Side-chain swaps in a minibinder against a DUF1488 protein

The target is a DUF1488 domain-containing protein from Pseudomonadota.

Target sequence: MEIKFEKKEAYDINNEGLLFDALVDGEKVTCVATREALWEGLEGDQVLSLQAAFEAGQERIQDAARVLIADGVQRSHGLEDLPQPVVVKRAHIAVV

Starting binder sequence: GEEREIERALRFIYELIYEEYGKPLEEFVKSPGAEEKLRELLKNTNLTAEEAERIARRVLARR

This is the structural model for those sequences.
Amino acid sequence: MEIKFEKKEAYDINNEGLLFDALVDGEKVTCVATREALWEGLEGDQVLSLQAAFEAGQERIQDAARVLIADGVQRSHGLEDLPQPVVVKRAHIAVV
Amino acid sequence: GEEREIERALRFIYELIYEEYGKPLEEFVKSPGAEEKLRELLKNTNLTAEEAERIARRVLARR
């Protein structure tokens, strides 16, 4: 399973975070990094914009998303059944 | 309820306006090009067109 990430982000108003896309074996999977993950999980300054926090912690956010996607695919019996968006929370970043 | 969800969304939008444009809401809505800037911000969200229009009307009503 090969997972890559696209460079385009958008705001998730309902989850108060940033949406970003993974390509999992060429298939798009929508992810979101919550505001709490961006500001608190990355030890970030809460005055940074969400975009700036995402850029500063991008590798950690993407690594957490890789784990969540891999675990989710296994539990869902395939990518087609993976619940989306895949939500990267503060706890997912803090366990590294 | 629904009004709480809308108000939460508006509060987050107000924070995004401040981060992007450096202005509190009351100053932003009176600035030149505010409607165009707001609609551009809302296009960069996961809102539906109907939701975005409802949000835009509420924000601009404060002019």
């Amino acid at each position: 399973m090969e997972i890559k990430f696209e460079k385009k982000e958008a705001y998730d108003i309902n989850n108060e975070g940033l949406l970003f896309d993974a390509l999992v074996d060429g298939e798009k999977v929508t992810c979101v990094a919550t505001r709490e993950a961006l500001w608190e999980g990355l030890e970030g300054d809460q005055v940074l914009s969400l975009q700036a926090a995402f850029e500063a912690g991008q590798e950690r956010i993407q690594d957490a998303a890789r784990v969540l996607i891999a675990d989710g695919v296994q539990r869902s019996h395939g990518l087609e059944d993976l619940p989306q968006p895949v939500v990267v929370k503060r706890a997912h970043i803090a366990v590294v | 309820g629904e009004e709480r969800e809308i108000e939460r969304a508006l509060r987050f939008i107000y924070e995004l306006i401040y981060e992007e444009y450096g202005k509190p809401l009351e100053e932003f809505v009176k600035s030149p090009g505010a409607e165009e800037k707001l609609r551009e911000l809302l296009k960069n969200t996961n809102l539906t067109a109907e939701e975005a229009e409802r949000i835009a009307r509420r924000v601009l009503a404060r002019r």

All structures and binding outcomes here are computed predictions, and none has been checked by experiment.

The first variant is Ile13Leu/Asn46Ala, and its predicted binding is far worse than that of the starting design. Binder Ile13, in helix 1, originally rests against the target's own Ile13. Binder Asn46, in the loop after helix 3, hydrogen bonds to target Asp12 and the backbones of target Tyr11 and Ile13, and touches target Leu19. The variant cannot be placed reliably on the target. Alanine cannot make side-chain hydrogen bonds, so I suspect it more than the conservative leucine. The starting design remains the running best.

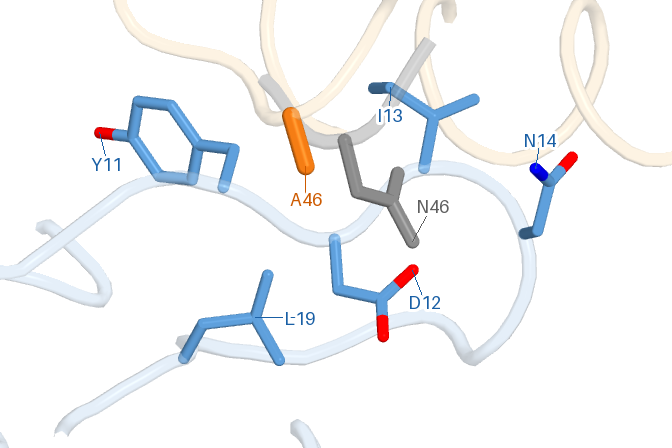
Asn46Ala with target Tyr11, Asp12, Ile13 and Leu19, showing the old side chain in gray, the new one in orange and the target's residues in blue. Dashes in these pictures mark polar contacts in a single prediction; the description keeps to bonds found in a majority of the models.

Predicted affinity following Glu20Val/Lys43Gly turns out higher. Binder position 20, in helix 1, only grazes target Tyr11 as either glutamate or valine, and position 43, in helix 3, has no lasting contact before or after. Removing a carboxylate near an acidic target may help, but the contacts do not explain the gain. Both swaps are carried forward.

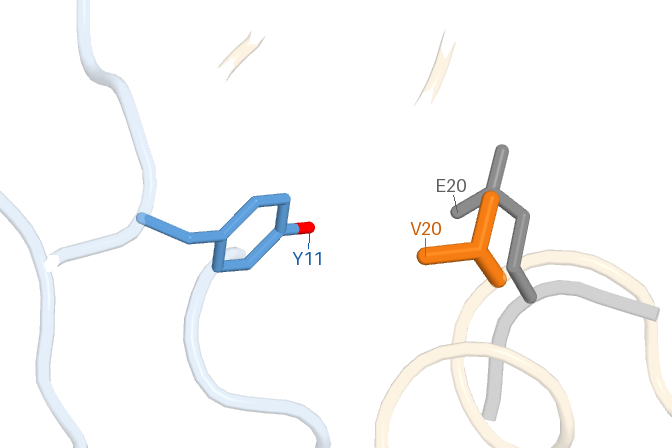
Glu20Val beside target Tyr11.

Carrying Glu19Asp/Asn44Lys, the binder is predicted to improve on the running best. In helix 1, binder Glu19 lies against target Ser49 and hydrogen bonds to the backbone of target Leu50. The shorter aspartate keeps both interactions and also packs against that leucine. In helix 3, binder Lys44 retains the asparagine's main-chain hydrogen bond to target Tyr11, while its packing moves from target Ala10 to Tyr11. Binder Asn46 loses touch with target Leu19. A snugger carboxylate or the added positive charge could be responsible, and both swaps stay.

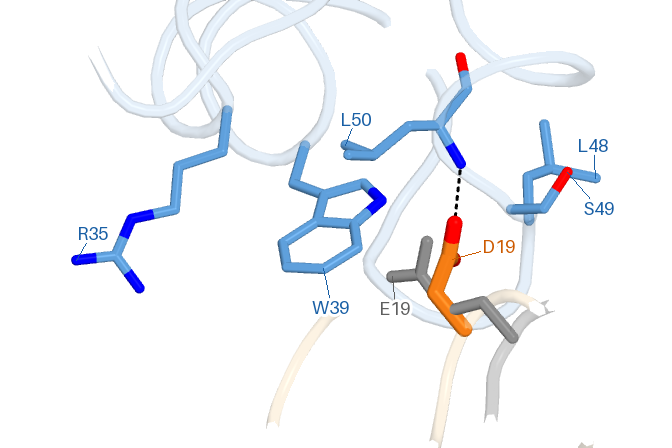
Glu19Asp with target Leu48, Ser49 and Leu50, along with Arg35 and Trp39.

Phe12Gln/Thr45Ile is computed to be a large impairment. Binder Phe12, in helix 1, sits among target Ile13, Glu16, Arg35 and Leu50, and binder Thr45 meets the same isoleucine from the loop. No dependable bound arrangement emerges after the swaps. Glutamine is probably a poor substitute for a broad nonpolar ring, although the bulkier loop residue could contribute too. Neither is kept.

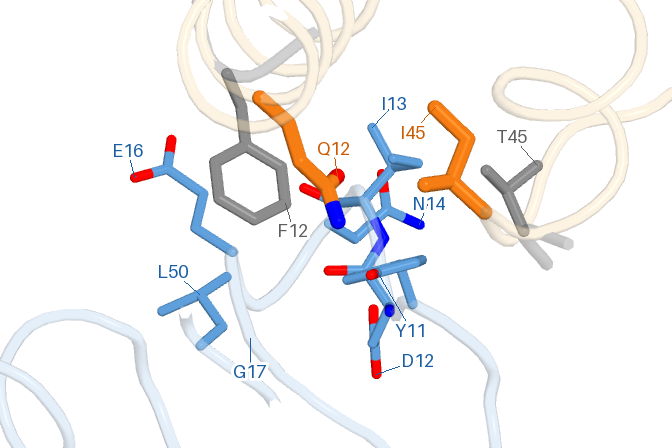
Phe12Gln/Thr45Ile laid onto the earlier design's pose, with target Tyr11, Ile13, Glu16 and Leu50.

Modelled binding with Leu16Lys/Asn46Ser worsens sharply. Binder Leu16, in helix 1, packs against target Tyr11, and lysine would bring a charge to that nonpolar contact. Serine at binder position 46 can still hydrogen bond, but may be too short to bridge target Asp12 and the neighbouring backbone as asparagine does. The complex is too uncertain to show which matters more, and the variant is dropped.

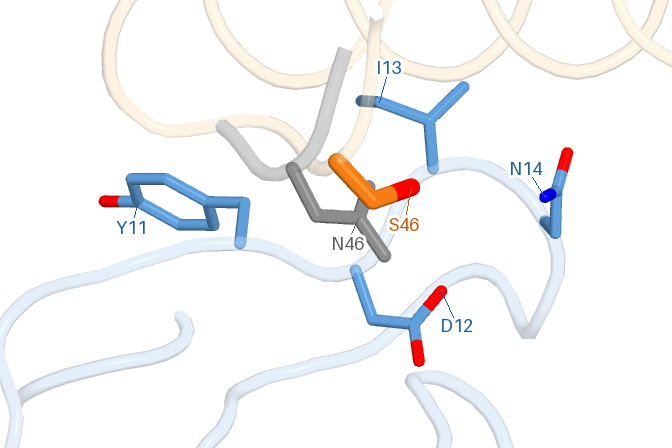
Asn46Ser laid onto the earlier design's pose, with target Tyr11, Asp12, Ile13 and Asn14.

After Phe12Gln/Glu15Gln, binding is expected to be much worse than that of the running best. The binder again gives up its Phe12 ring, and this time also the charge on Glu15, a helix 1 residue that lies along target Arg35 and forms a salt bridge with it. No convincing docking remains, and the pair is discarded. Glutamine at position 12 has now fared badly with different partners, which points toward the missing ring.

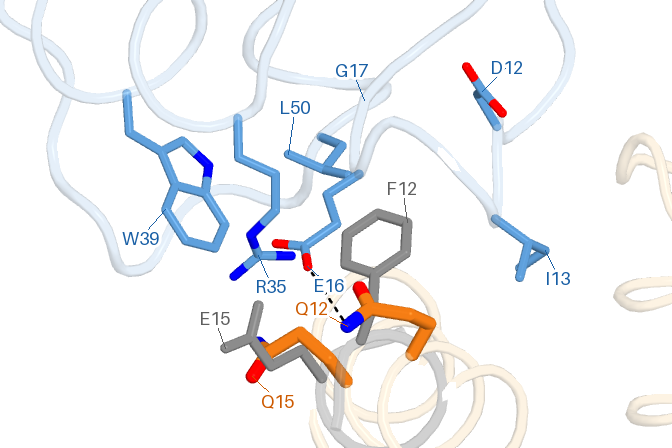
Phe12Gln/Glu15Gln with target Ile13, Glu16, Arg35, Trp39 and Leu50.

Computed affinity following Ala9Gln/Phe12Asn comes out far lower. Binder Ala9, a helical turn before Phe12, only brushes target Ile13, so there is little contact to lose there. Asparagine at position 12 is small and polar, and seems unlikely to cover the surface between target Ile13 and Arg35 as phenylalanine does. The variant has no well-defined position on the target, and the running best stands.

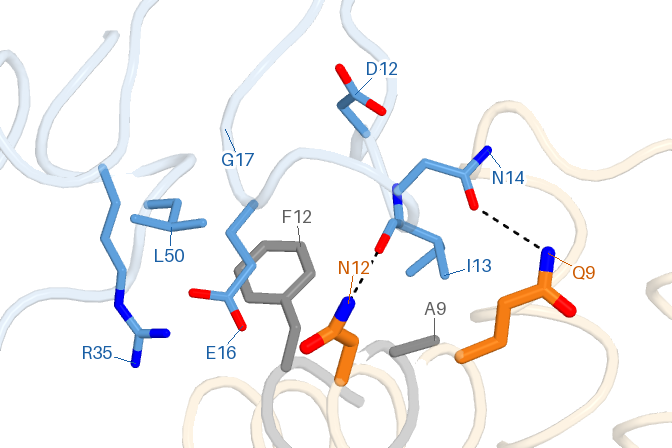
Ala9Gln/Phe12Asn with target Ile13, Asn14, Glu16, Arg35 and Leu50.

With Glu15Lys/Leu41Ala, the binder is severely impaired in predicted binding relative to the running best. Lysine puts a positive charge where binder Glu15 pairs with target Arg35, so repulsion is a natural guess. Binder Leu41, in helix 3, makes only glancing contact with target Tyr11 at this stage, but trimming it could loosen the binder's own fold. There is no trustworthy complex to settle the matter, and both swaps are left behind.

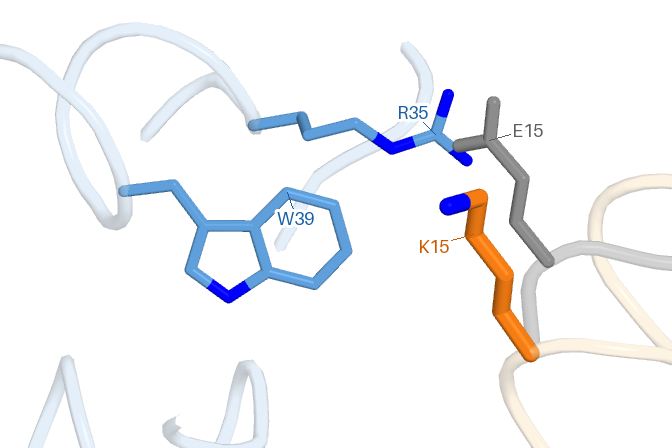
Glu15Lys with target Arg35 and Trp39.

Glu15Phe/Lys23Leu is predicted to be an improvement. Binder Phe15 gives up the salt bridge but still lies against target Arg35, and now reaches target Trp39 and Leu50 as well. An aromatic ring can pack along an arginine and against hydrophobic neighbours at once, which plausibly more than repays the lost ion pair. Binder position 23, in a loop, makes no persistent contact as lysine or leucine, though an indirect contribution is possible. This variant becomes the running best.

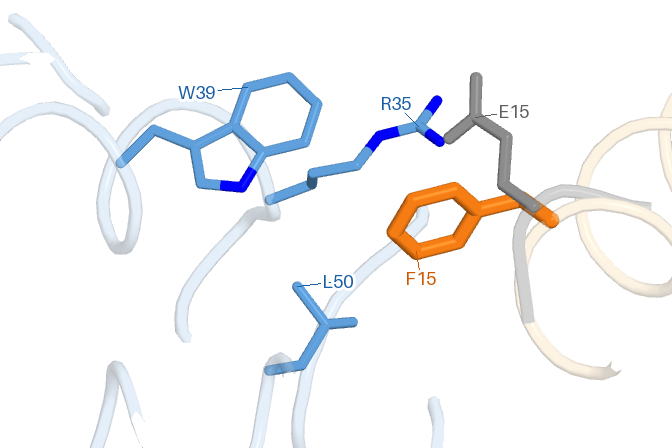
Glu15Phe with target Arg35, Trp39 and Leu50.

Expected binding with Leu16Tyr/Lys44Asp falls steeply. Both binder positions address target Tyr11, Leu16 through packing and Lys44 through packing and a main-chain hydrogen bond. Tyrosine may be too large for the leucine's space, and aspartate brings negative charge toward a target segment that already carries Glu9 and Asp12. The binder finds no reliable seat, so the swaps are set aside.

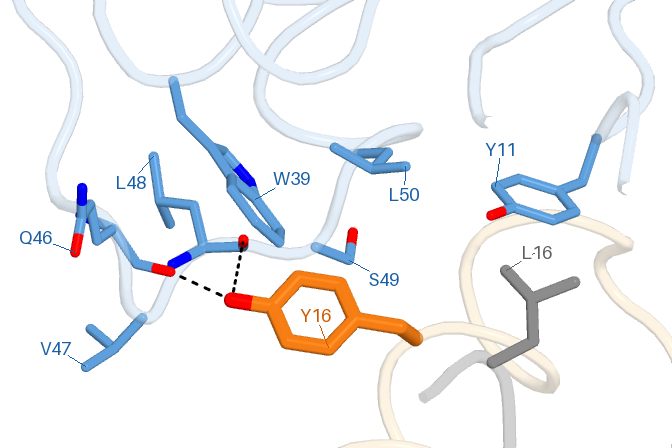
Leu16Tyr with target Tyr11, Trp39 and the stretch from Gln46 to Leu50.

Binding after Phe12Trp/Thr45Gly is modelled as far worse than that of the running best. Going in, binder Phe12 contacts target Ile13, Glu16 and Arg35, and binder Thr45 leans on target Ile13; afterwards the placement is uncertain. Tryptophan preserves aromatic character but may not fit, while glycine removes a packing side chain and makes the loop more flexible. Either could account for the loss, and neither is retained.

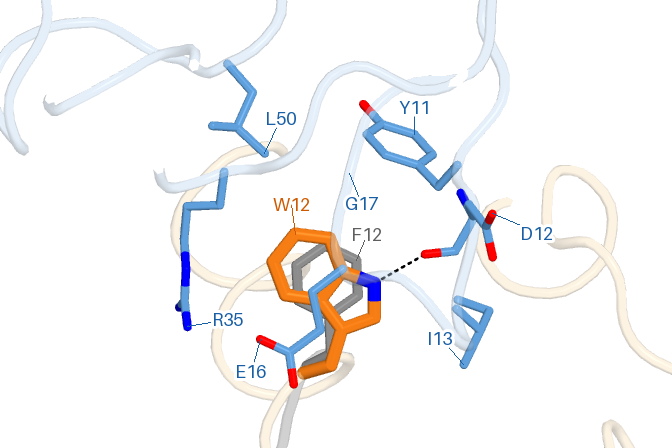
Phe12Trp with target Tyr11, Ile13, Glu16, Arg35 and Leu50.

Following Asp19Ser/Thr45Leu, predicted affinity turns out much lower. Serine lacks the charge and reach of binder Asp19, and may not sustain its hydrogen bond to the backbone of target Leu50. Leucine at binder position 45, like isoleucine earlier, adds bulk beside target Ile13 and removes a hydroxyl. With no credible bound structure these remain inferences, and the running best is unchanged.

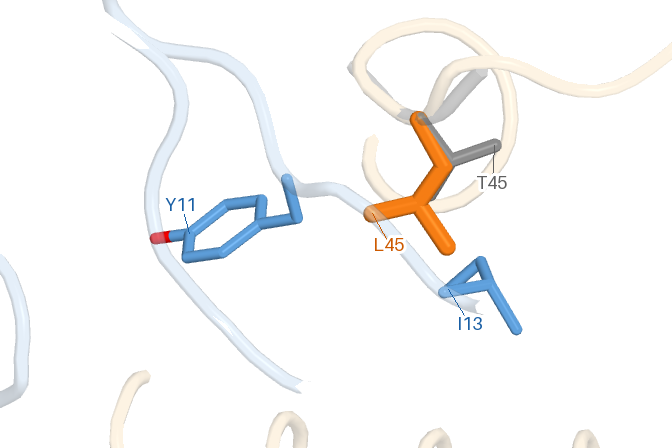
Thr45Leu laid onto the earlier design's pose, with target Tyr11 and Ile13.

Carrying Ile13Arg/Leu16Arg, the binder is computed to bind far less well than the running best. Binder Ile13 and Leu16 form a nonpolar strip along helix 1, meeting target Ile13 and Tyr11 respectively. Arginines would put long, charged side chains where shedding water is likely to be costly. The variant settles into no clear binding mode and is rejected.

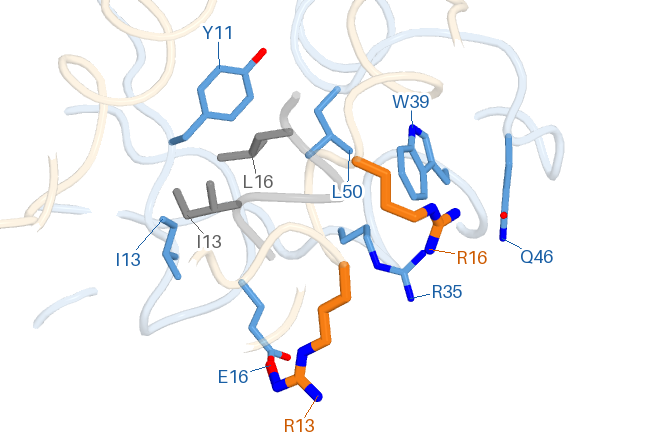
Ile13Arg/Leu16Arg with target Tyr11, Ile13, Glu16, Arg35 and Leu50.

For Asp19Pro/Leu47Asp, the prediction is a major impairment. Proline removes the binder's carboxylate near target Ser49 and Leu50 and may distort helix 1. Binder Leu47, in the loop, packs against target Ile13, a hydrophobic partner poorly suited to aspartate. Both swaps look chemically unfavorable, the resulting complex is ill defined, and neither goes forward.

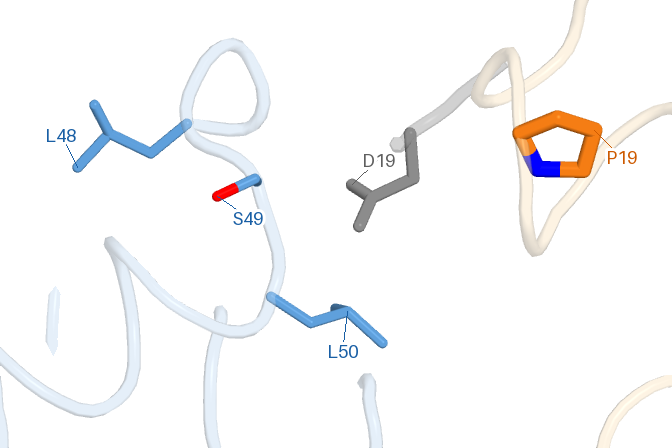
Asp19Pro laid onto the earlier design's pose, with target Leu48, Ser49 and Leu50.

Predicted binding with Leu16Tyr/Thr45Lys worsens greatly. Tyrosine again replaces the binder leucine that rests on target Tyr11, while a long, charged lysine replaces the compact threonine next to target Ile13. The new contacts cannot be assigned with confidence. The repeat adds to my suspicion that position 16 has little room for a ring, although the lysine might be enough by itself. The running best stays as it is.

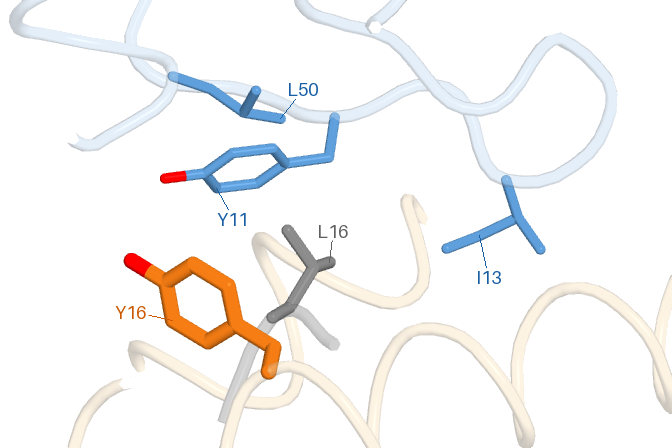
Leu16Tyr laid onto the earlier design's pose, with target Tyr11, Ile13 and Leu50.

After Leu16Met/Val20Leu, computed binding is far worse than that of the running best. Here the binder still docks: its Met16 packs against target Tyr11 as the leucine does, and its Leu20 skims that tyrosine as the valine does. These contacts do not explain so large a drop. Side-chain shape may matter beyond simple hydrophobicity, and the pair is not kept.

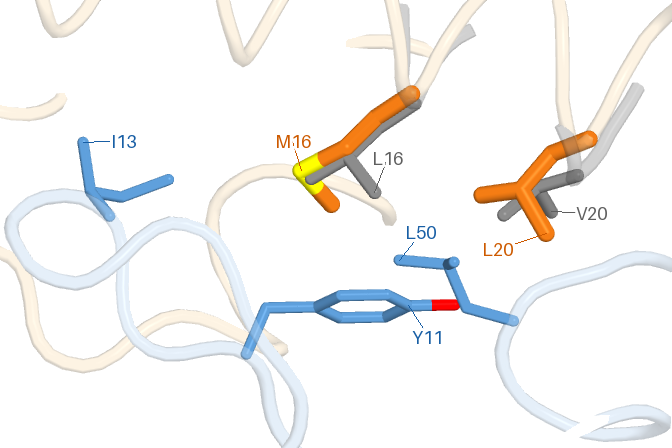
Leu16Met/Val20Leu with target Tyr11, Ile13 and Leu50.

Modelled affinity following Gly1Ser/Ala9Lys comes out higher. Where binder Ala9 scarcely reaches target Ile13, Lys9 packs against it. The lysine's methylene chain can supply nonpolar surface while its amine stays in solvent, which may suit this acidic target. The binder's first residue has no stable target contact in either form, so the lysine is the likelier contributor, though it is not tested alone. Both swaps join the running best.

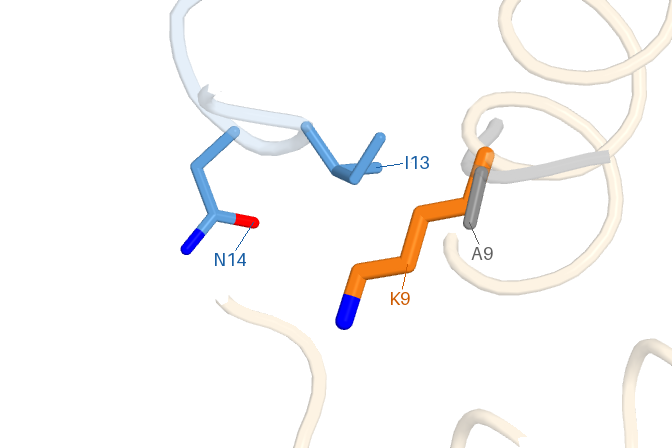
Ala9Lys with target Ile13 and Asn14.

With Asp19Leu/Lys44His, the binder is expected to be heavily impaired relative to the running best. The modelled interface rearranges. Binder Leu19 leaves target Ser49 and Leu50, losing the aspartate's hydrogen bond, and lies against target Leu38, Trp39 and Leu42. Binder His44 keeps the main-chain bond to target Tyr11 and, along with binder Val20, picks up target Leu50, which binder Phe15 loses. Binder Tyr18 now meets target Trp39, and binder Arg8 bonds to the backbone of target Asn14. These new contacts apparently fail to compensate, suggesting that the aspartate helps set the binder's orientation. The variant is dropped.

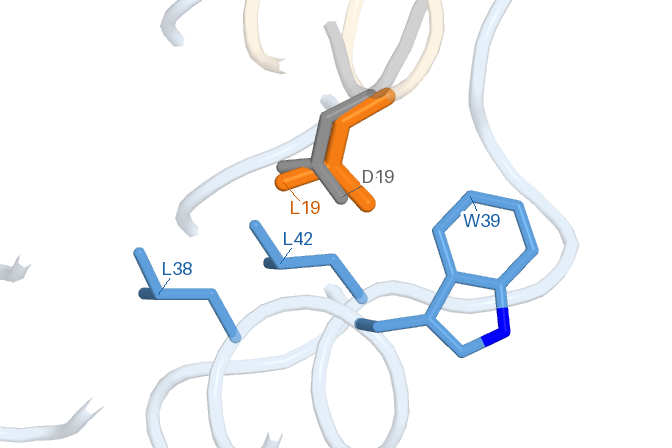
Asp19Leu with the old binder laid onto the new pose, beside target Leu38, Trp39 and Leu42.

Asp19Tyr/Thr45Trp amounts to a large predicted loss of binding. Big aromatic groups replace compact polar ones, binder Asp19 against target Ser49 and Leu50 and binder Thr45 against target Ile13. Crowding and loss of the hydrogen bond to the target backbone are both plausible, but the variant yields no secure arrangement to inspect. It is not carried forward.

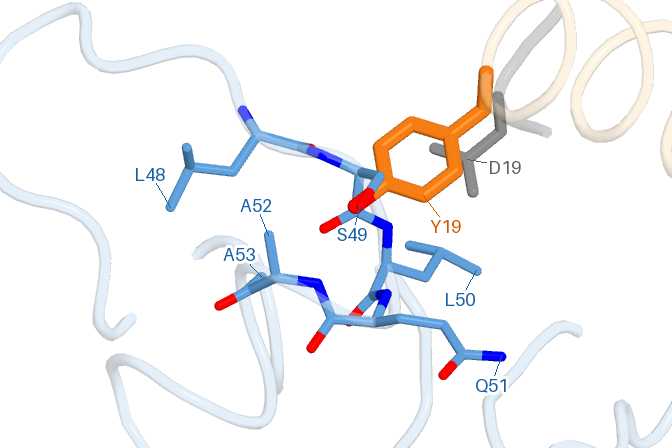
Asp19Tyr laid onto the earlier design's pose, with target residues Leu48 through Ala53.

The best design overall carries Gly1Ser/Ala9Lys/Glu15Phe/Glu19Asp/Glu20Val/Lys23Leu/Lys43Gly/Asn44Lys. It is predicted to bind far better than the starting design, and its interface is modelled with confidence.

Final binder sequence: SEEREIERKLRFIYFLIYDVYGLPLEEFVKSPGAEEKLRELLGKTNLTAEEAERIARRVLARR

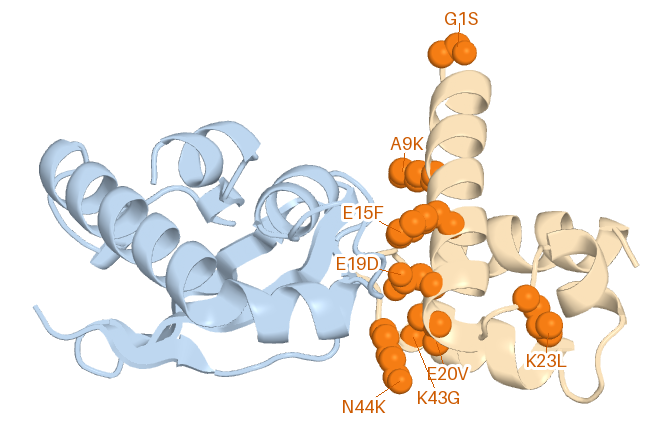
The whole final complex, with the target in pale blue, the binder in pale orange and the side chains that differ from the start as orange spheres.

The predictions favor a binder that surrounds target Tyr11 and Ile13 with closely fitted, largely nonpolar surface. Binder Lys9, Phe12, Thr45 and Leu47 gather around the isoleucine, while binder Leu16 and Leu41 cover the tyrosine. Hydrogen bonds align the same segment: the backbones of binder Lys44 and Asn46 pair with that of target Tyr11, and Asn46 also engages target Asp12 and the backbone of target Ile13. Binder Arg8, never swapped, ends up bonding to that backbone and to target Asn14, and forms a salt bridge with target Glu16.

Further along helix 1, the predictions favor phenylalanine at binder position 15, spanning target Arg35, Trp39 and Leu50, and a short carboxylate at position 19 to meet the backbone of target Leu50. Since the swaps all come in pairs, preferences at single positions are inferred. On that footing, the models favor keeping the binder's Phe12, Leu16, compact Thr45 and hydrogen-bonding Asn46. They argue against polar residues at binder position 12, charges at 13, 16 or 47, a positive charge facing target Arg35, extra bulk at 12, 16 or 45, and giving up the carboxylate at 19.